# Side-chain swaps in a minibinder against a Planktothrix agardhii DUF4351 protein

The target is a DUF4351 domain-containing protein from Planktothrix agardhii.

Target sequence: MTQGRAEGRAEGRAEGRAEGRAEGIEIGQINLIKRQLKRQLGELNQSIEDSLSQLSSEQLSALAEAIFDFSSVGDLSSWLETNCPS

Starting minibinder: MDELEREIERLIERIAEILEELEEMLKGYDAYELYGQYQFLRLVFERVRRRYRRERLSRRELRRARRQLRSILRDLKETRREVRRYIRANQ

Backbone model:
């Protein structure tokens, strides 16, 4: 029991670490993209911030390609509606 | 090449240097959020550099590219400071 439990925890920790790595990377990307958008466009409302936090890795890459073409928060909102439908 | 374009070239070189430095510094560490910051900054830099190299940009567009590169450099320096702190805390 104790030995099997320790192995199960080690296996769970390895799986949790892989999920933590992917999650951590996405958090770092989202934090930087939010900072850049705020610098470029001004304050973002909570709905937009929540949408940004839900982006997939592929969507984040696409947003990085488009980010400097936005002139207003409306451009960002339209982009999110087009590329991140609910 | 005029002064605006020279400044843009210097920014591109400086950013590329810091990106290489960050890639090396992050090897062997579980600093996933910092690695994510690095990946994002690399992607946006490559977008700006690609546009600067391939398109004929007006003076206004060149000034915008310079502003964008300065913003990227600022965030890169901050990320580098955070990476240095992380490494010291974990050595």
């Amino acid at each position: 029991m104790t030995q099997g439990r320790a192995e199960g925890r080690a296996e769970g920790r390895a799986e949790g670490r892989a999920e933590g790595r992917a999650e951590g990377i996405e958090i770092g990307q989202i934090n930087l993209i939010k900072r850049q958008l705020k610098r470029q466009l001004g304050e973002l409302n909570q709905s937009i911030e929540d949408s940004l936090s839900q982006l997939s890795s592929e969507q984040l890459s696409a947003l990085a390609e488009a980010i400097f073409d936005f002139s207003s928060v409306g451009d960002l909102s339209s982009w999110l509606e087009t590329n991140c439908p609910s | 090449m005029d002064e605006l374009e020279r400044e843009i070239e210097r920014l591109i070189e400086r950013i590329a240097e810091i990106l290489e430095e960050l890639e090396e510094m992050l090897k062997g560490y579980d600093a996933y959020e910092l690695y994510g910051q690095y990946q994002f900054l690399r992607l946006v830099f490559e977008r700006v550099r690609r546009r600067y190299r391939r398109e004929r940009l007006s003076r206004r567009e060149l000034r915008r590219a310079r502003r964008q590169l300065r913003s990227i450099l600022r965030d890169l320096k901050e990320t580098r400071r955070e990476v240095r702190r992380y490494i010291r805390a974990n050595q």

All structures and binding changes described here are computer predictions, not laboratory measurements.

## Gly36→Ile

Gly36, in the binder's second helix, lightly brushes the target's Ile25, Gly28 and Gln29. The isoleucine variant ranks far worse than its parent, the starting design, and is dropped. It cannot be placed reliably on the target, so its contacts are unknown. Glycine probably lets the two helices approach too closely to admit a branched side chain.

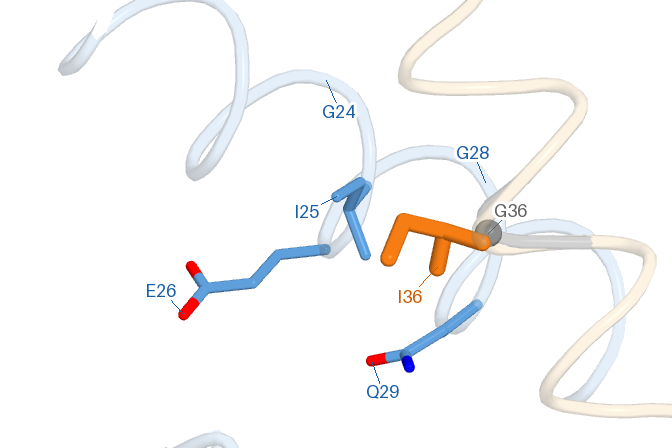
Gly36→Ile, with the variant laid onto the parent's pose near target Ile25, Gly28 and Gln29, showing the old side chain in gray, the new in orange and target residues in blue. In every panel, a dashed line is a polar contact in that particular model; the text follows the consensus of the predictions, so the two can differ.

## Val48→Ile

Further along the same binder helix, Val48 rests against the target's Phe68. Isoleucine leaves predicted binding essentially unchanged, so the parent stays. It meets the same ring, and either branched hydrophobic residue seems adequate here.

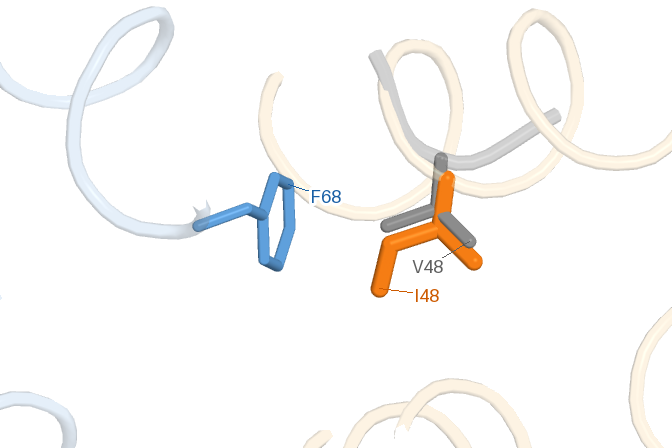
Val48→Ile beside target Phe68.

## Leu43→Phe

The binder's Leu43 only grazes target Ser61 and Ala64. With phenylalanine the design ranks level with the parent and is not kept. The ring sits more fully against both residues, and binder Glu82 gains a salt bridge to target Arg35. However, binder Arg47 and Arg50 lose their salt bridges to target Asp69 and Glu65, respectively, which may cancel the benefit.

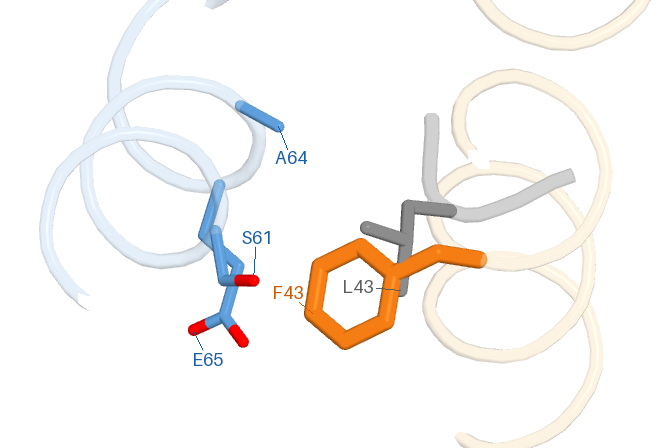
Leu43→Phe near target Ser61, Ala64 and Glu65.

## Glu33→Ala

Glu33, in the binder's second helix, lies against target Gly24 and Ile27. Trimming it to alanine has little effect on predicted binding, and the parent is retained. Alanine makes only glancing contact with target Gly24 and Gly28, suggesting that the glutamate's length and charge are dispensable.

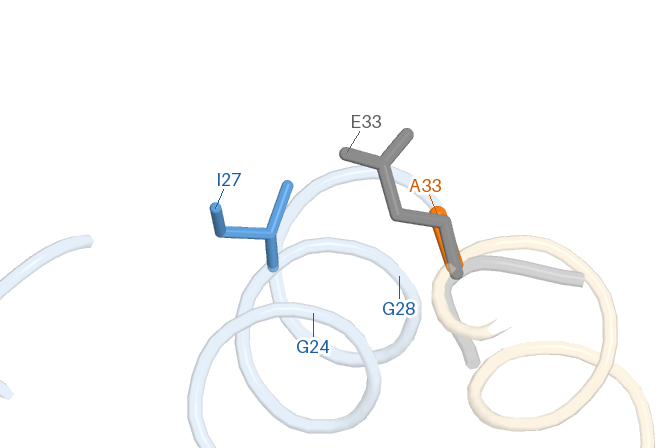
Glu33→Ala facing target Gly24, Ile27 and Gly28.

## Leu43→His

Histidine replaces the binder leucine that skims target Ser61 and Ala64. The predicted stability of the complex hardly moves, and leucine stays. His43 just reaches target Ser61, while a salt bridge to target Asp69 passes from binder Arg47 to binder Arg64. Since aliphatic, aromatic and polar residues fare alike, position 43 appears permissive.

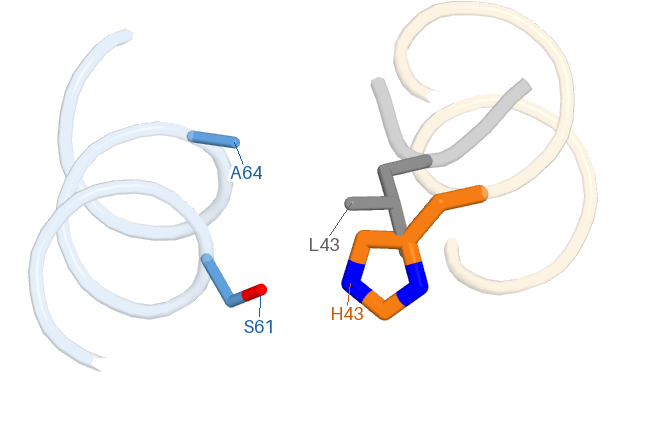
Leu43→His near target Ser61 and Ala64.

## Gly36→Pro + Gln37→Arg

Binder Gly36 sits close to target Ile25, Gly28 and Gln29, and its neighbor Gln37 leans on target Gly28 and Leu32. Together the swaps are predicted to diminish binding sharply, and both are discarded.

The binder shifts on the target. Pro36 contacts target Gln29 and forms a backbone hydrogen bond with it, and Arg37 hydrogen-bonds to the backbone of target Ile27, but binder Tyr32 and Glu33 come away from target Gly24. Proline may distort the helix, or arginine may crowd the interface; the paired swaps cannot separate these explanations.

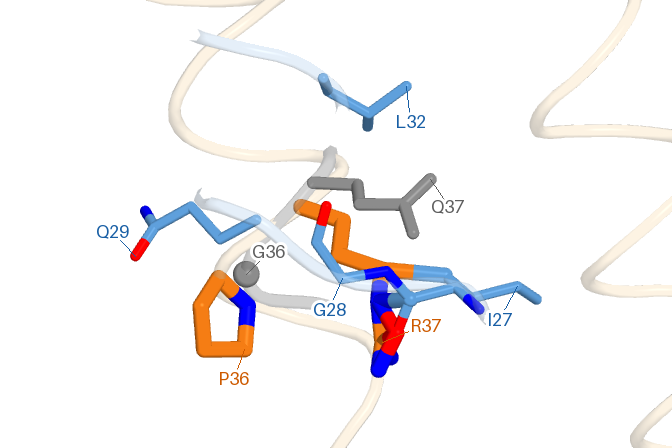
Gly36→Pro + Gln37→Arg, with the parent laid onto the new pose beside target Ile27, Gly28, Gln29 and Leu32.

## Val44→Met

Val44, in the binder's second helix, touches target Ala64 and Phe68. Methionine is predicted to stabilize the complex, and this variant becomes the parent. Met44 keeps the Phe68 contact and extends to target Gln36. On the binder's third helix, Ser71 adds a backbone hydrogen bond with that glutamine, and Asp75 settles against target Arg35. In this setting, a longer, flexible side chain may help by spanning two target helices.

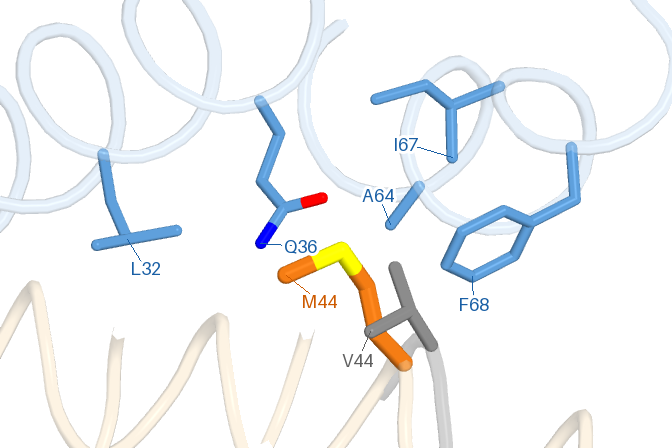
Val44→Met among target Leu32, Gln36, Ala64, Ile67 and Phe68.

## Arg85→Val

Arg85, late in the binder's third helix, has no lasting contact with the target. The valine variant ranks alongside the parent and is set aside. Valine makes no steady contact either, so the position probably lies outside the interface.

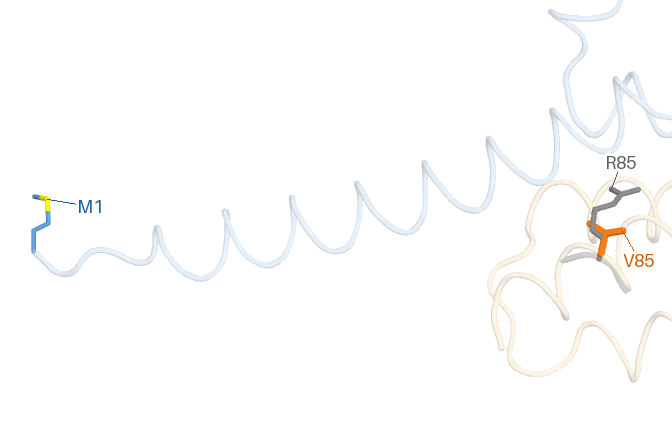
Arg85→Val, with target Met1 drawn.

## Val48→Ile + Glu78→Arg

Binder Val48 contacts target Phe68, while Glu78, on the binder's third helix, barely reaches target Arg35. The double variant is predicted to bind more tightly and takes over as the parent.

Ile48 stays on Phe68, where binder Arg51 and Ala65 join it as Met44 and Ile72 withdraw. Arg78 lies against target Arg35, and binder Asp75 loses its salt bridge to that residue. Arginines can stack despite their like charges, but these contacts do not clearly explain the gain. Ile48 alone was neutral in an earlier parent, which hints at Arg78 or the combination, although Arg78 is not tested alone.

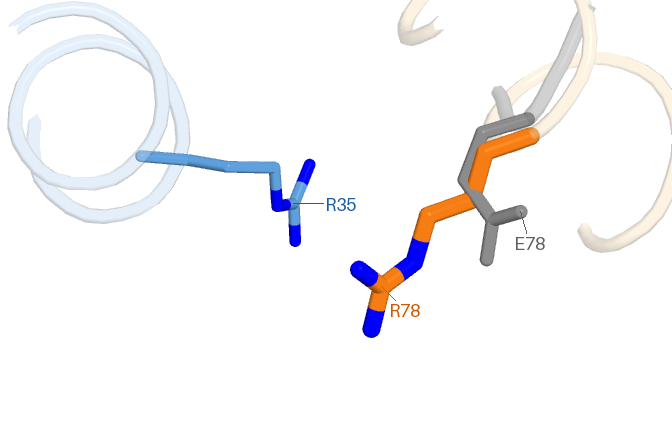
Glu78→Arg beside target Arg35.

## Phe40→Met

Phe40, in the binder's second helix, nestles among target Gln29, Leu32, Ile33, Leu60 and Ala64. Swapping it for methionine is predicted to boost binding, and the swap is carried forward. Met40 holds all those contacts except Ala64. Binder Met44 now reaches target Leu32 and Ile33 and regains Phe68, while binder Arg51 and Ala65 leave that ring. A slimmer, pliable residue at 40 may fit this largely hydrophobic groove better and leave its neighbor more room.

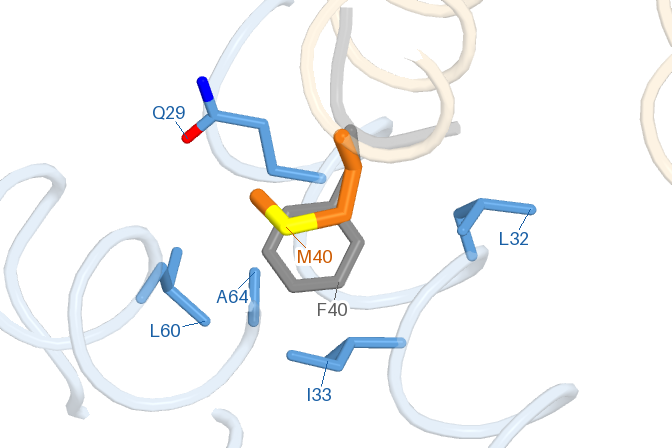
Phe40→Met among target Gln29, Leu32, Ile33, Leu60 and Ala64.

## Glu46→Leu

Although it belongs to the binder's second helix, Glu46 does not engage the target consistently. Leucine makes no real difference to predicted binding and is not adopted. It finds no partner either, and added hydrophobicity presumably offers little without a surface to cover.

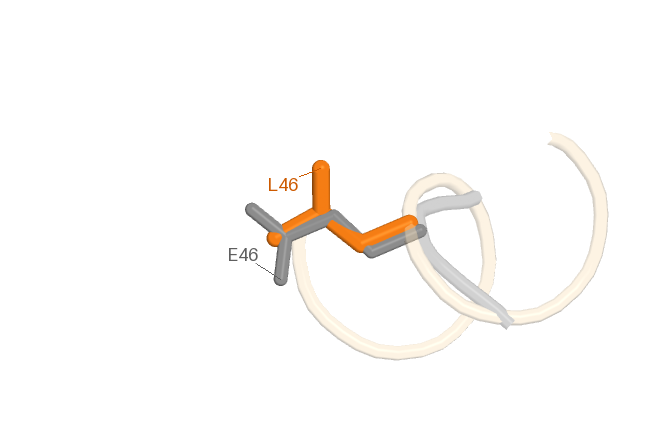
Glu46→Leu, with no target residue near enough to draw.

## Met44→Ile

Binder Met44 now touches target Leu32, Ile33, Gln36, Ala64, Ile67 and Phe68. The isoleucine variant holds roughly the parent's rank, and methionine remains. Ile44 reaches only Ala64 and Ile67. Binder Arg51 and Ala65 return to target Phe68, and binder Arg64 hydrogen-bonds to target Ser71, perhaps making up for the shorter reach.

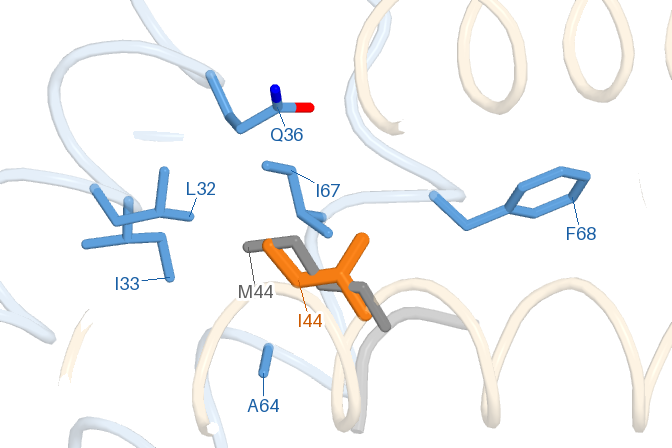
Met44→Ile among target Leu32, Ile33, Gln36, Ala64, Ile67 and Phe68.

## Arg47→Gln

Binder Arg47 lies along target Glu65, hydrogen-bonds to its backbone and forms a salt bridge with target Asp69. With glutamine, predicted binding is much as before, so the parent stands. Gln47 preserves both interactions with Glu65 but cannot form the salt bridge. The positive charge seems optional, though new contacts from binder Arg51 and Arg64 to target Phe68 may mask a cost.

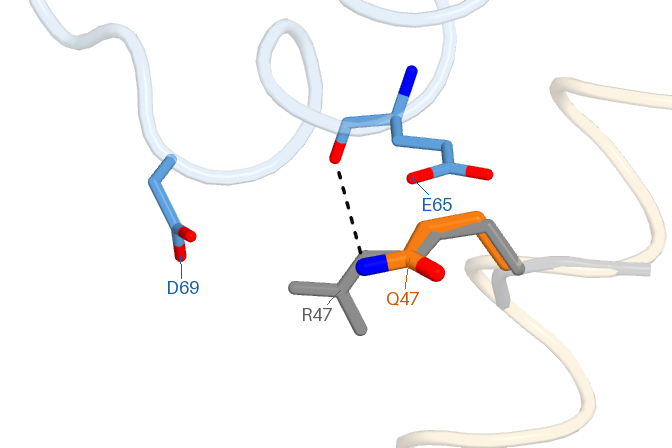
Arg47→Gln beside target Glu65 and Asp69.

## Asp75→Gln

From the binder's third helix, Asp75 touches target Leu32 and Arg35, hydrogen-bonds to Gln36 and pairs with the charge of Arg39. Glutamine is predicted neither to stabilize nor to destabilize the complex appreciably, and aspartate is kept. Gln75 hydrogen-bonds to target Arg35 and Gln36, so neutral polar contacts can apparently stand in for the salt bridge.

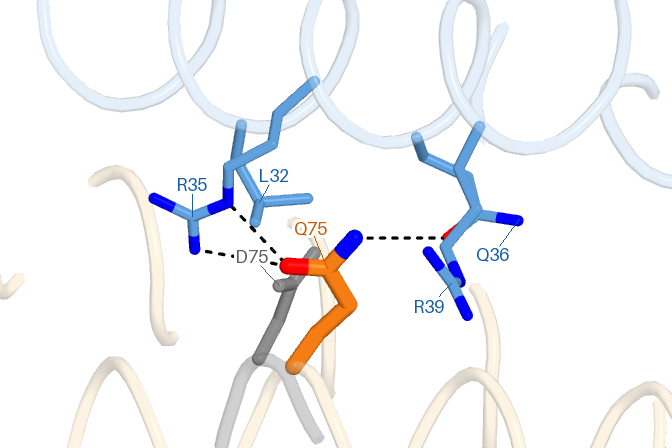
Asp75→Gln near target Leu32, Arg35, Gln36 and Arg39.

## Met44→Val

This swap restores the binder's original valine in place of the methionine that stretches from target Leu32, Ile33 and Gln36 to Ala64, Ile67 and Phe68. The variant ranks on a par with the parent, which is retained. Like isoleucine, valine touches only Ala64 and Ile67. Methionine's earlier advantage thus seems to depend on context: with Met40, Ile48 and Arg78 in the binder, a shorter hydrophobic residue suffices.

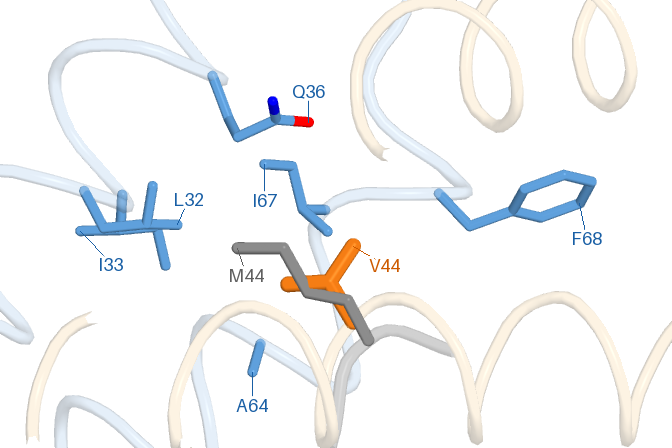
Met44→Val among target Leu32, Ile33, Gln36, Ala64, Ile67 and Phe68.

## Tyr32→Asn + Glu33→Gln

Binder Tyr32 covers target Arg21 and Gly24, and binder Glu33 meets target Gly24 and Ile27. The pair of swaps leaves predicted binding about where it was and is not taken up. Both amides touch the same target residues as their predecessors, suggesting that this end of the interface requires neither a ring nor a negative charge.

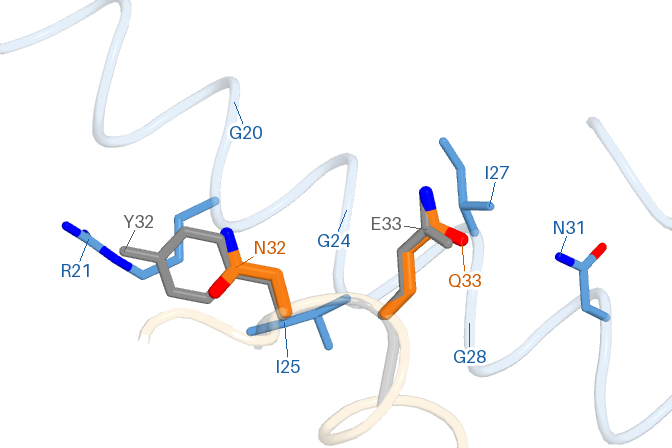
Tyr32→Asn + Glu33→Gln along the target helix, including Arg21, Gly24 and Ile27.

## Gly36→Leu

Binder Gly36 still makes only faint contact with target Ile25, Gly28 and Gln29. The leucine variant is predicted to bind more weakly and is rejected. Leu36 presses against target Gln29, while binder Tyr32 loses target Gly24 and binder Glu33 loses both Gly24 and Ile27. As suspected for isoleucine, the added bulk probably pries the helices apart.

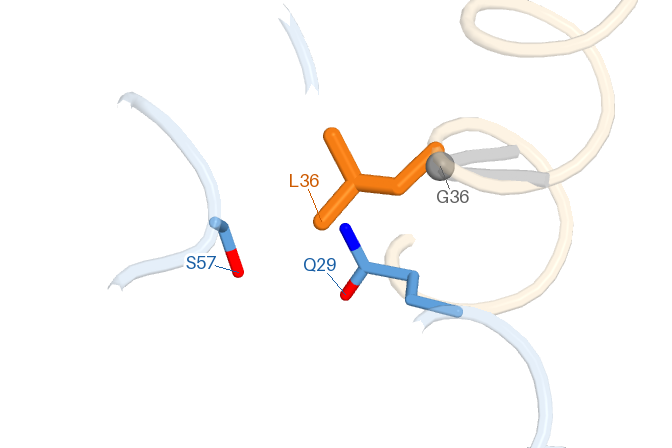
Gly36→Leu, with the parent laid onto the new pose near target Gln29 and Ser57.

## The resulting design

The best design overall carries Phe40→Met + Val44→Met + Val48→Ile + Glu78→Arg. It ranks far better than the starting minibinder, and its interface is predicted with confidence.

Final sequence: MDELEREIERLIERIAEILEELEEMLKGYDAYELYGQYQMLRLMFERIRRRYRRERLSRRELRRARRQLRSILRDLKRTRREVRRYIRANQ

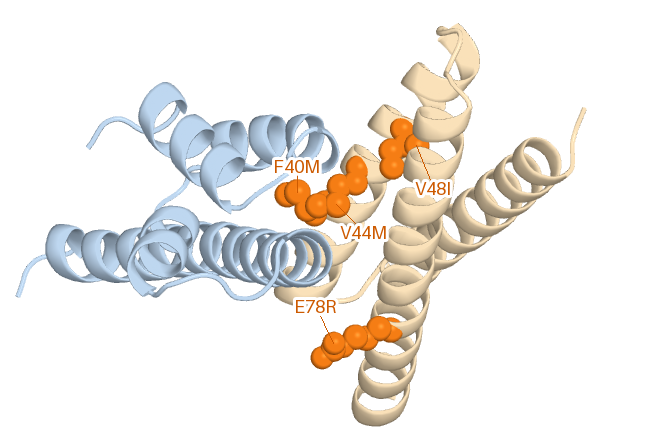
The final complex, with the target in pale blue, the binder in pale orange and the side chains that differ from the start as orange spheres.

## What this target wants from a binder

The predictions favor a hydrophobic strip on the binder's second helix, facing target Leu32, Ile33, Leu60, Ala64, Ile67 and Phe68. Methionine is preferred to phenylalanine at binder position 40. At 44, methionine reaches furthest, but isoleucine and valine do as well once the other swaps are present. Ile48 covers target Phe68, helped by Gln68 and Ile72 from the binder's third helix.

Polar residues border this strip in the modelled complex. Binder position 47 takes arginine or glutamine to hydrogen-bond with the backbone of target Glu65. Binder Ser71 and either aspartate or glutamine at 75 engage the target patch of Arg35, Gln36 and Arg39. Arginine at binder position 78 is favored in company with Ile48, despite the like charge beside it. Binder positions 32, 33, 43, 46 and 85 tolerate the swaps tried, without predicted benefit.

Above all, the predictions favor keeping glycine at binder position 36, opposite target Gly28 and Gln29. Avoid isoleucine or leucine there, as well as proline combined with Arg37.